The target is carnitinyl-CoA dehydratase from Actinomycetes.

Target sequence: MPFLSSVGDVTELYLGTEGVELDEANPDNRFRLEWIDAVAGLLDRVASEPSKPLVITATGKFFTNGLDVDYVAANASGLPRYLDRVHELYVKLLTLPVPTVAAVNGHAFGAGAMLAVCADVRVMRTERGFWSLPEAALGMPFTRGMSSLIRTRLTDAAATEAMLTSRRYGAADAVAAGIMEEAVEVDGLLDRAREIAAERAPLCGPNLGLIKRGLRQPLIDDLQTTTPPTVL

Starting nanobody binder, numbered sequentially along the chain: QLQLVESGGGLVQAGGSLRLSCTASGRYVIMGWFRQGPGKEREFVARIVSITGITYYADSVKGRFTISRDNAKNTLYLQMNSLKSEDTAVYYCAATSDWSGRFDDSYDSWGKGTRVTVSS

Structure prediction before any mutation:
Amino acid sequence: MPFLSSVGDVTELYLGTEGVELDEANPDNRFRLEWIDAVAGLLDRVASEPSKPLVITATGKFFTNGLDVDYVAANASGLPRYLDRVHELYVKLLTLPVPTVAAVNGHAFGAGAMLAVCADVRVMRTERGFWSLPEAALGMPFTRGMSSLIRTRLTDAAATEAMLTSRRYGAADAVAAGIMEEAVEVDGLLDRAREIAAERAPLCGPNLGLIKRGLRQPLIDDLQTTTPPTVL
Amino acid sequence: QLQLVESGGGLVQAGGSLRLSCTASGRYVIMGWFRQGPGKEREFVARIVSITGITYYADSVKGRFTISRDNAKNTLYLQMNSLKSEDTAVYYCAATSDWSGRFDDSYDSWGKGTRVTVSS
């Protein structure tokens, strides 16, 4: 399960399980219902005492592989509510009253790729891992909120290529496309994310949250639109 | 890495039918069938996307072969109808266990194959 760790002047959110490299119950940090609740609760804790910037990361092969595909396959009638909970998670991160940095340690796919773009800054490990939106290749649509997120957080050119082709971006390609701010080798990835976060620490507090909400209001409105019973 | 076990191969007359099965040990994103005929390179036959059930077929088998699945058994099927001598091959089940592979040829798991022989 996801957890918080404090390192000096930075709070770290780990998307995996404390004390294990590989969680066999959720080895790729998928958006299981209990995982969503855990991350949301941890973000609420950060928001309640907004004194330190946040780094979001994981360990191993995945940052996060996105939606719980078994739940989606088994739960057509519950899918709109499930996606609305995912959108709520994005809104929490987008409006967090502290600077946020995603340290993308591995694969970030679909809803997981979108979680990464919710952070204020993104740095990506060079050696392996992709950022990718596989929806077009897999025959899945984007919700109104997800489309708005990608259009708002990326350039039109990058959003168009990512959404319409399902291209997989390694760290260098992701930086060249403006999807990631920096590419960093794994040994320095977390330290660099901490450094960026710590430089912005004086900005922590309720006023930053108000600024983010104003900055991102059209996106927030789209994410808060109830997903229709047919996702189209 | 997934373990993939094929079955259902055999000898069949031209114009006949055969159904192949492939059971997977775990989850997949894309699962499909490839084949290798005598003296040929391995070629794509059909695939199915796990989450949506969308199917893709090689032009040479469209209208004759149907890929399907049973999610409860984690089993993939290939129904082969109107078989031709050109369909004689070893048929391999293959899977992409995550999105890290390429959409077309980037399968990270392979079965050991099942032989199909179509007699004229």

All structures and binding outcomes here are computed predictions rather than measurements.

## Candidate 1: position 27

The binder's Arg27 lies against the target's Asp70 and forms a salt bridge with it. Does mutating arginine 27 to histidine hurt predicted binding?

No, it is essentially unchanged, and the starting design remains the running best. His27 still touches Asp70 and makes a hydrogen bond to it, which seems an adequate substitute for the charge pair.

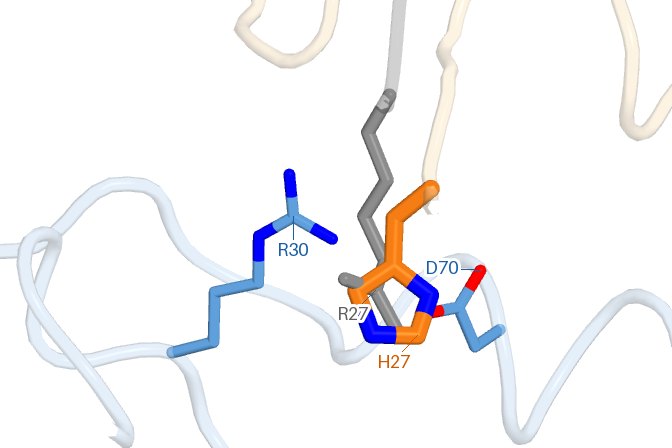
Arginine 27 to histidine, with the old side chain in gray, the new one in orange and the target's Arg30 and Asp70 in blue. Here and below, any dashes link polar atoms that lie close in one sampled model; only those that persist from model to model count as bonds in the text.

## Candidate 2: position 99

The binder's Trp99 touches the target's Phe109, Pro134, Ala137, Leu138 and Arg168, hydrogen bonding to Ser132 and, through its backbone, to Arg168. Is binding preserved, improved or reduced after mutating tryptophan 99 to glutamate?

It is predicted to be preserved, and the mutation is not adopted. The pose shifts, Glu99 keeps only Pro134 and Leu138, and the binder's Ser100 leaves the target's His107. The contacts do not explain why these losses cost so little.

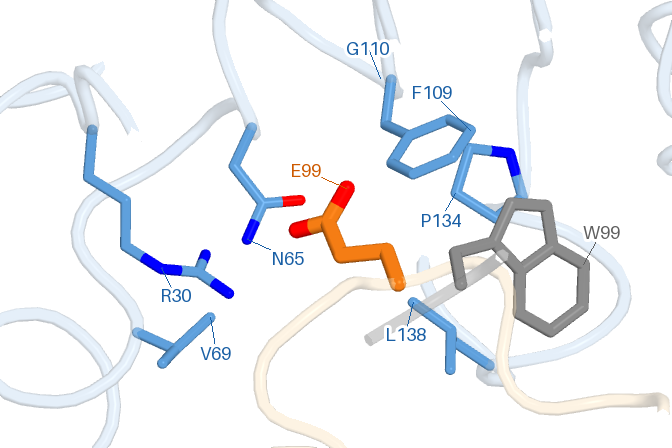
Tryptophan 99 to glutamate, near the target's Phe109, Pro134 and Leu138.

## Candidate 3: position 54

The binder's Ile54 rests on the target's Gly139. Does mutating isoleucine 54 to serine sacrifice binding strength?

Yes, predicted strength drops, so Ile54 stays. The variant cannot be placed reliably, leaving its contacts unknown. Possibly a small polar side chain covers the backbone at Gly139 less well than isoleucine does.

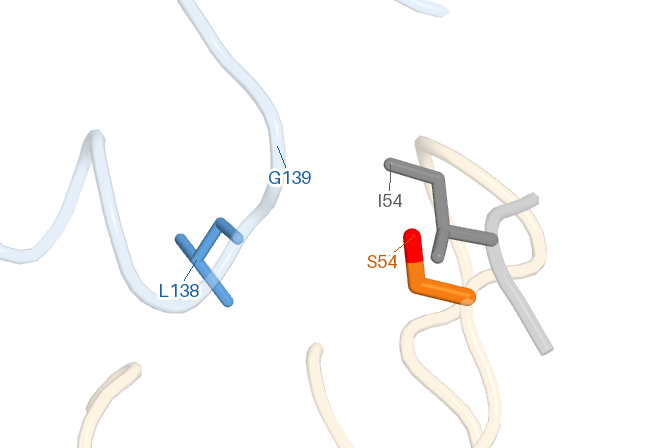
Isoleucine 54 to serine, beside the target's Leu138 and Gly139.

## Candidate 4: positions 98 and 106

The binder's Asp98 forms a salt bridge with the target's Lys61 and touches its Phe62, while the binder's Ser106 has no consistent target partner. How does mutating aspartate 98 to asparagine, together with serine 106 to aspartate, affect recognition of the target?

Predicted recognition improves greatly, and this becomes the running best. Asn98 touches the target's Phe62 and Phe109, while Asp106 makes no lasting contact. The pose shifts: the binder's Arg27 reaches Ala73, its Val29 meets Val69, and its Ser97 hydrogen bonds to Arg30 on the target.

In exchange, the binder's salt bridges to Lys61 and Asp70 disappear, as do its contacts from Ile51 to Met140 and from Trp99 to Phe109. The benefit may come from reseating the whole binder, but neither mutation can be credited alone.

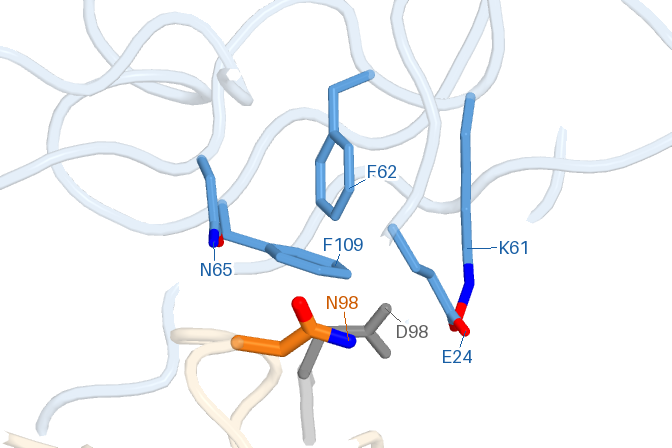
Aspartate 98 to asparagine, with the target's Lys61, Phe62, Asn65 and Phe109.

## Candidate 5: position 99

The binder's Trp99 now nestles among the target's Asn65, Gly66, Leu67, Val69, Leu138 and Met140. It hydrogen bonds to the backbone of Leu67, and its own backbone bonds to Asn65. How does the tryptophan 99 to tyrosine variant compare with the running best in predicted affinity?

It falls far short, and Trp99 is retained. No dependable pose emerges. The shifted binder seems to rely on tryptophan in a way the starting design, which tolerates glutamate, does not.

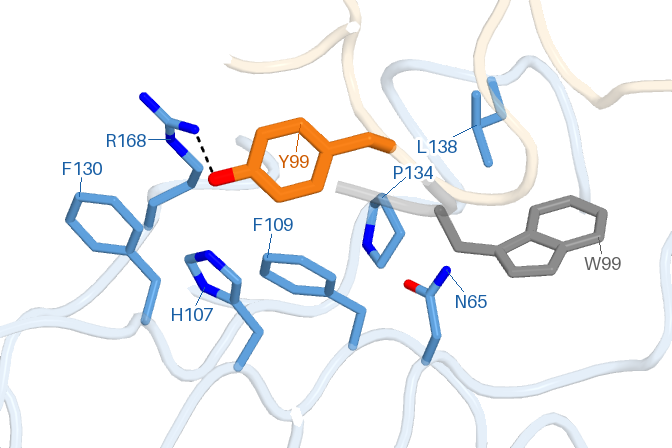
Tryptophan 99 to tyrosine, among the target's Asn65, Phe109, Pro134 and Leu138.

## Candidate 6: position 103

The binder's Phe103 sits against the target's Ala137 and Leu138. If we mutate phenylalanine 103 to glutamate, should we expect the binder to improve?

Yes, improvement is expected, and Glu103 joins the running best. It only grazes the target's Arg168. Elsewhere, the binder's Arg102 gains a hydrogen bond to the backbone of the target's Ser166, and the binder's Asp105 loses a salt bridge with Arg168. Glutamate's own contacts explain little, so the gain may come from how the surrounding loop settles.

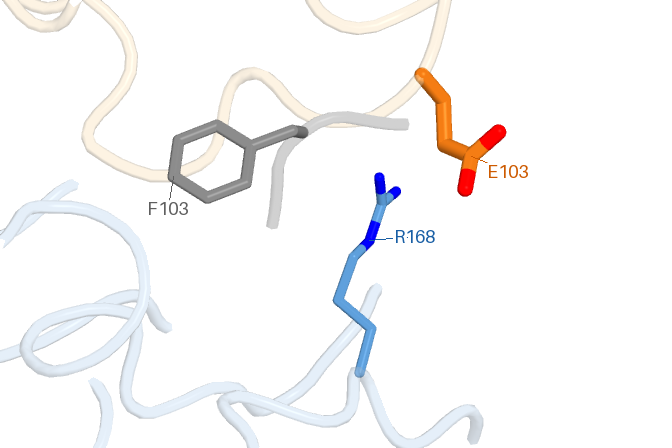
Phenylalanine 103 to glutamate near the target's Arg168, with the old binder laid onto the new pose.

## Candidate 7: position 105

The binder's Asp105 now just brushes the target's Lys61. Does mutating aspartate 105 to tryptophan hurt binding?

Yes, it hurts predicted binding, so Asp105 stays. Trp105 reaches the target's Phe130 and Arg168, and the binder's Ser100 gains a hydrogen bond to Arg168. However, the binder's Trp99 loses touch with the target's Gly66. Disturbing Trp99, or removing a negative charge near basic target residues, may outweigh the added contact.

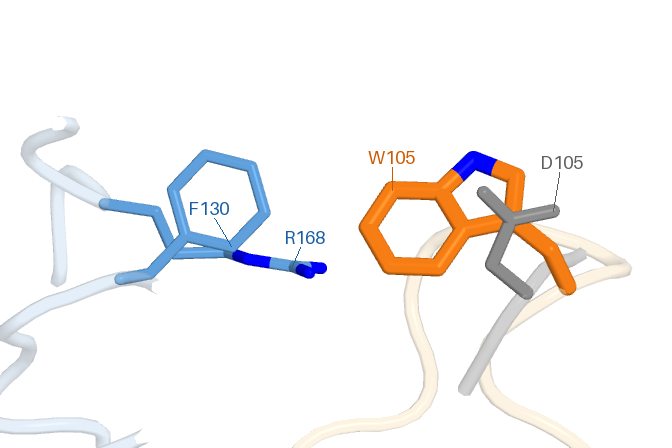
Aspartate 105 to tryptophan, beside the target's Phe130 and Arg168.

## Candidate 8: position 99

The binder's Trp99 hydrogen bonds to the target's backbone at Asn65 and Leu67, in a site also lined by Gly66, Val69, Leu138 and Met140. Is binding preserved, improved or reduced after mutating tryptophan 99 to phenylalanine?

Predicted binding is sharply reduced, and the running best stands. Phe99 touches only the target's Pro134 and Leu138, and the binder's Arg27 leaves the target's Ala73. Phenylalanine is smaller and has no ring NH to donate a hydrogen bond, so being aromatic is apparently not enough in this pose.

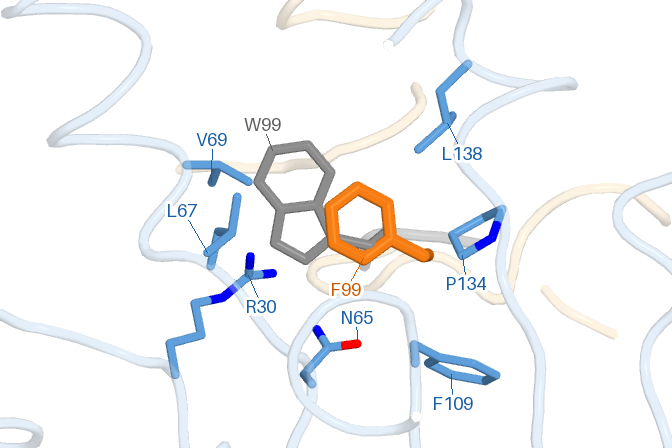
Tryptophan 99 to phenylalanine, with the target's Asn65, Leu67, Pro134 and Leu138.

## Candidate 9: position 100

The binder's Ser100 touches just the target's Phe109. Does mutating serine 100 to aspartate sacrifice binding strength?

No, predicted strength improves, and Asp100 is carried forward. It keeps Phe109, adds contact with the target's Pro134 and hydrogen bonds to its Ser132. It also lies against the target's Arg168, making both a salt bridge and a backbone hydrogen bond, although the binder's Ile51 loses the target's Val72. A short carboxylate probably suits this spot because it can engage a hydroxyl and a positive charge at once.

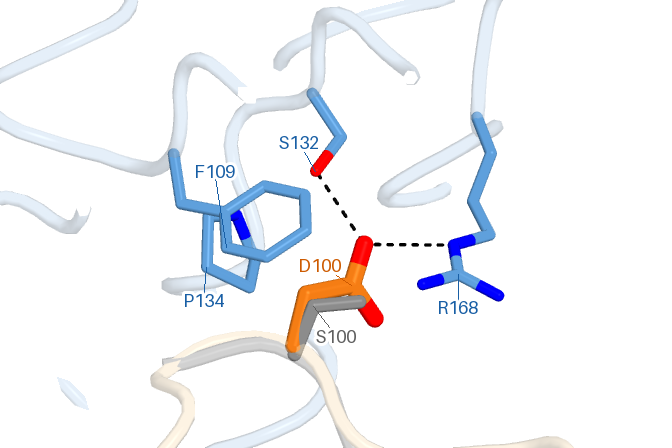
Serine 100 to aspartate, among the target's Phe109, Ser132, Pro134 and Arg168.

## Candidate 10: position 52

The binder's Thr52 hydrogen bonds to the target's backbone at Leu138 and rests on the adjacent Gly139. What does mutating threonine 52 to phenylalanine do to recognition?

Predicted recognition suffers badly, so Thr52 is kept. Phe52 touches the target's Met140 instead, while the binder's Ile51 and Ile54 pick up the target's Ala73 and Gly139, respectively. These contacts apparently cannot replace a small hydroxyl-bearing side chain bonded to the target's backbone.

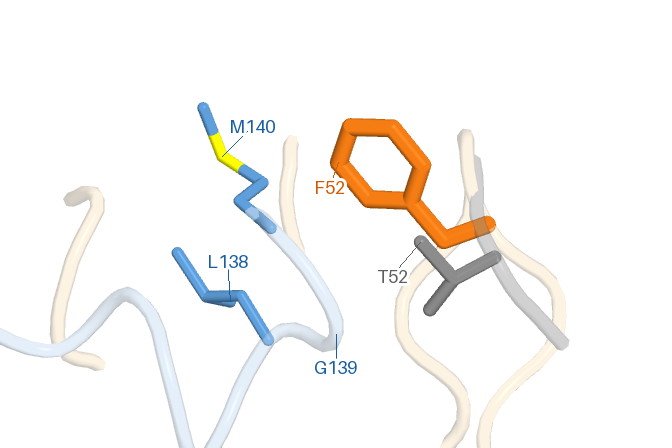
Threonine 52 to phenylalanine, beside the target's Leu138, Gly139 and Met140.

## Candidate 11: position 27

The binder's Arg27 now touches the target's Asp70 and Ala73 without a salt bridge. In this setting, how does arginine 27 to histidine compare with the running best in predicted affinity?

It matches closely, and Arg27 stays. His27 hydrogen bonds to Asp70 and keeps Ala73. Similar results in two backgrounds suggest that this position does not need arginine's reach or full charge.

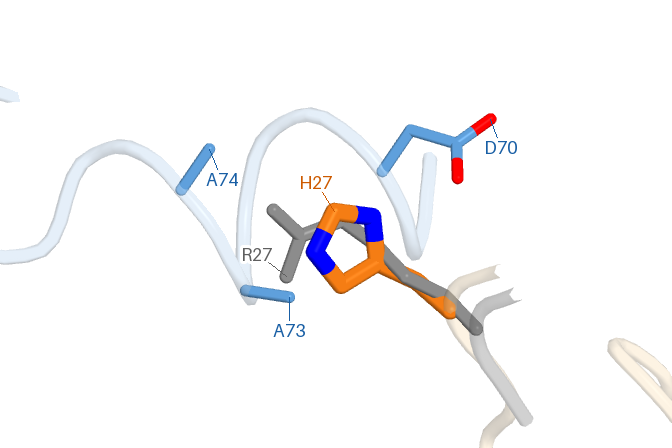
Arginine 27 to histidine, with the target's Asp70, Ala73 and Ala74.

## Candidate 12: position 49

The binder's Val49 meets the target's Leu138. If we mutate valine 49 to isoleucine, should we expect an improvement?

No, no meaningful change is expected, and Val49 remains. Ile49 makes the same contact, though the binder's Arg102 no longer rests against the target's Ser166. There seems to be room for an extra carbon but no reward for it.

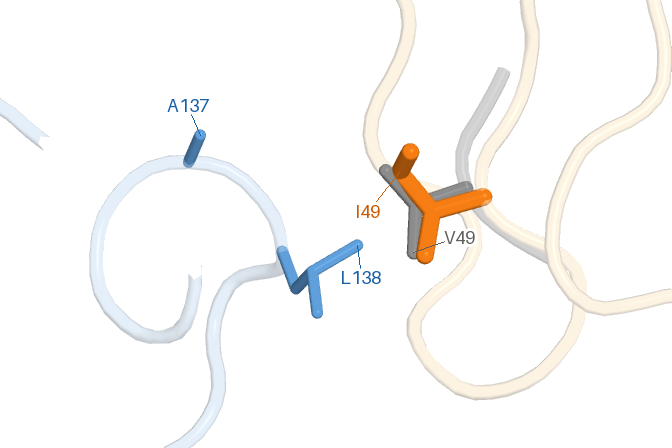
Valine 49 to isoleucine, near the target's Ala137 and Leu138.

## Candidate 13: position 100

The binder's Asp100 touches the target's Phe109 and Pro134 and makes polar bonds to its Ser132 and Arg168. Does mutating aspartate 100 to phenylalanine hurt binding?

Yes, predicted binding falls steeply, so Asp100 stays. Phe100 touches all of these residues but makes no hydrogen bond or salt bridge. The binder's Trp99 also loses its backbone bond to the target's Asn65 and its contact with Val72. The site probably rewards polar pairing more than simple coverage.

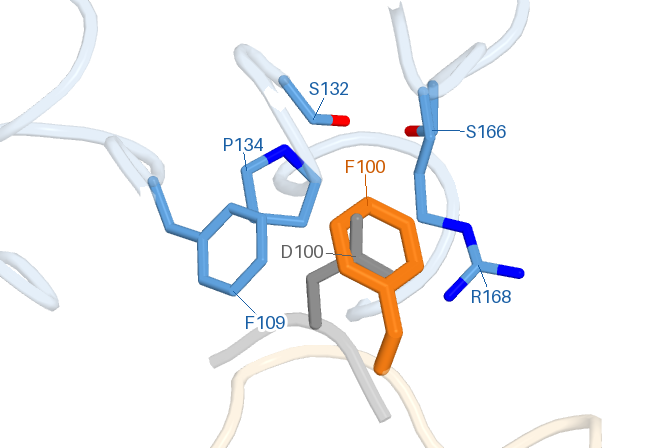
Aspartate 100 to phenylalanine, among the target's Phe109, Ser132, Pro134 and Arg168.

## Candidate 14: positions 56 and 100

The binder's Tyr56 hydrogen bonds to the target's backbone at Ala137, while its Asp100 links the target's Ser132 and Arg168. Is binding preserved, improved or reduced after mutating tyrosine 56 to leucine and aspartate 100 to glutamate?

Predicted binding is greatly reduced, and neither mutation is kept. Leu56 finds no stable partner. Glu100 still bonds to Ser132 and touches Arg168, but lacks the salt bridge and backbone bond. The binder's Trp99 again loses its backbone bond to the target's Asn65. Glutamate may be too long here, but its effect cannot be separated from the loss of tyrosine.

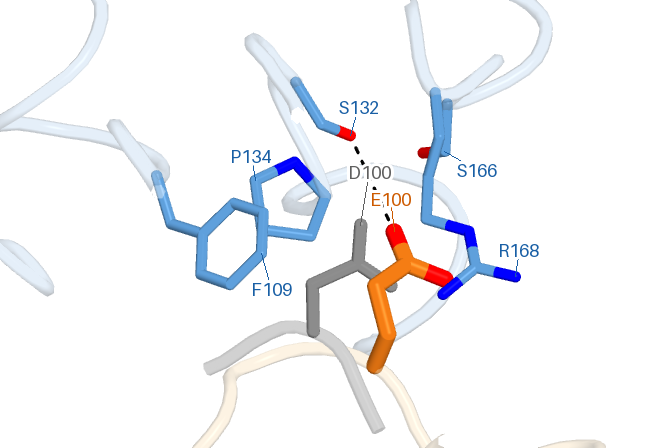
Aspartate 100 to glutamate, with the target's Phe109, Ser132, Pro134 and Arg168.

## Candidate 15: positions 99 and 100

The binder's Trp99 bonds to the target's Asn65 and Leu67, and neighboring Asp100 to the target's Ser132 and Arg168. Does mutating tryptophan 99 to tyrosine and aspartate 100 to serine sacrifice binding strength?

Yes, much predicted strength is lost, and the running best is unchanged. Tyr99 touches the target's Asn65, Val69, Phe109, Pro134 and Leu138 without hydrogen bonding. Ser100 hydrogen bonds to Arg168 but cannot form a salt bridge. The binder's Ser97 and Asn98 also lose their bonds to the target's Arg30 and Asn65. Both mutations plausibly contribute, given candidates 5 and 9.

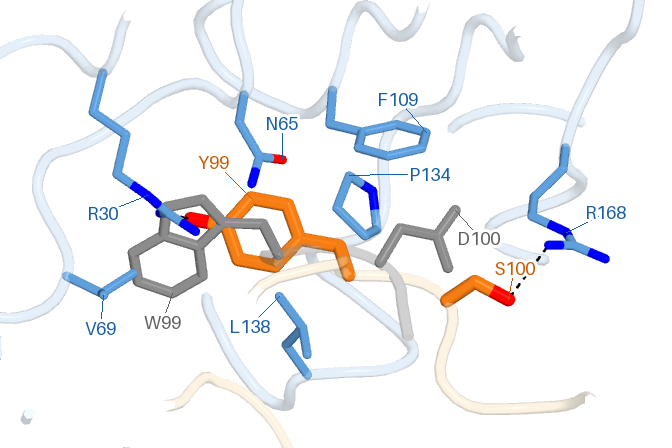
Tryptophan 99 to tyrosine and aspartate 100 to serine, near the target's Asn65, Phe109, Leu138 and Arg168.

## Candidate 16: position 29

The binder's Val29 leans on the target's Val69. How does mutating valine 29 to leucine affect recognition?

Predicted recognition suffers severely, so Val29 stays. Leu29 still touches Val69, but the binder's Ser97 and Asn98 lose their hydrogen bonds to the target's Arg30 and Asn65, and its Trp99 leaves the target's Val72. The longer side chain may nudge that binding loop out of place.

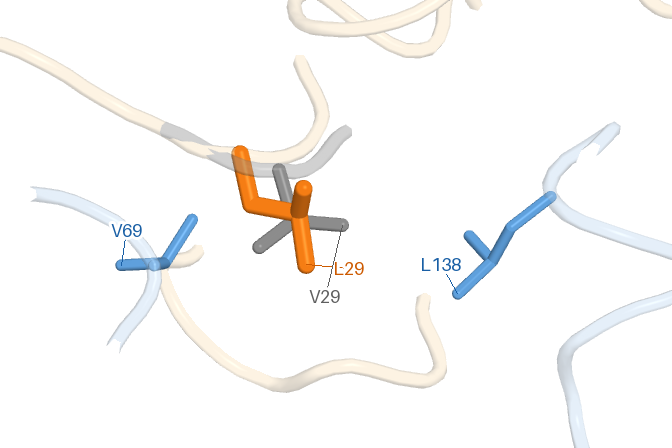
Valine 29 to leucine, with the target's Val69 and Leu138.

## What the predictions favor

The overall best is candidate 9, which carries aspartate 98 to asparagine, serine 100 to aspartate, phenylalanine 103 to glutamate and serine 106 to aspartate. It is predicted to bind far better than the start, with moderate confidence in the modelled interface.

Final sequence: QLQLVESGGGLVQAGGSLRLSCTASGRYVIMGWFRQGPGKEREFVARIVSITGITYYADSVKGRFTISRDNAKNTLYLQMNSLKSEDTAVYYCAATSNWDGREDDDYDSWGKGTRVTVSS

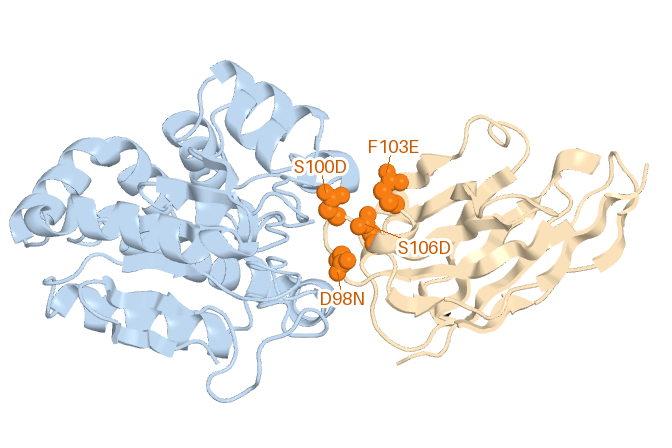
The whole final complex, with the target in pale blue, the binder in pale orange and side chains that differ from the start as orange spheres.

The predictions favor an interface centered on binder positions 97 to 100. In the final pose, position 99 calls for tryptophan, which fits between the target's Asn65, Val69 and Leu138 and bonds to its backbone at Leu67. Position 100 calls for aspartate, paired with the target's Ser132 and Arg168. Polar Ser97 and Asn98 add hydrogen bonds to the target's Arg30 and Asn65.

Around this core, the favored binder has a compact valine at 29, a hydrogen-bonding threonine at 52 and isoleucine rather than serine at 54. Acidic residues fare better than the aromatics tried at 103 and 105. Its Tyr56 bonds to the target's backbone, and its Asp106 ends up in a salt bridge with the target's Arg168, though neither is tested alone. Histidine at 27 and isoleucine at 49 are tolerated.

The predictions argue against smaller aromatics at 99, phenylalanine at 52 or 100, and leucine at 29. On this target, added bulk tends not to repay the hydrogen bonds it displaces.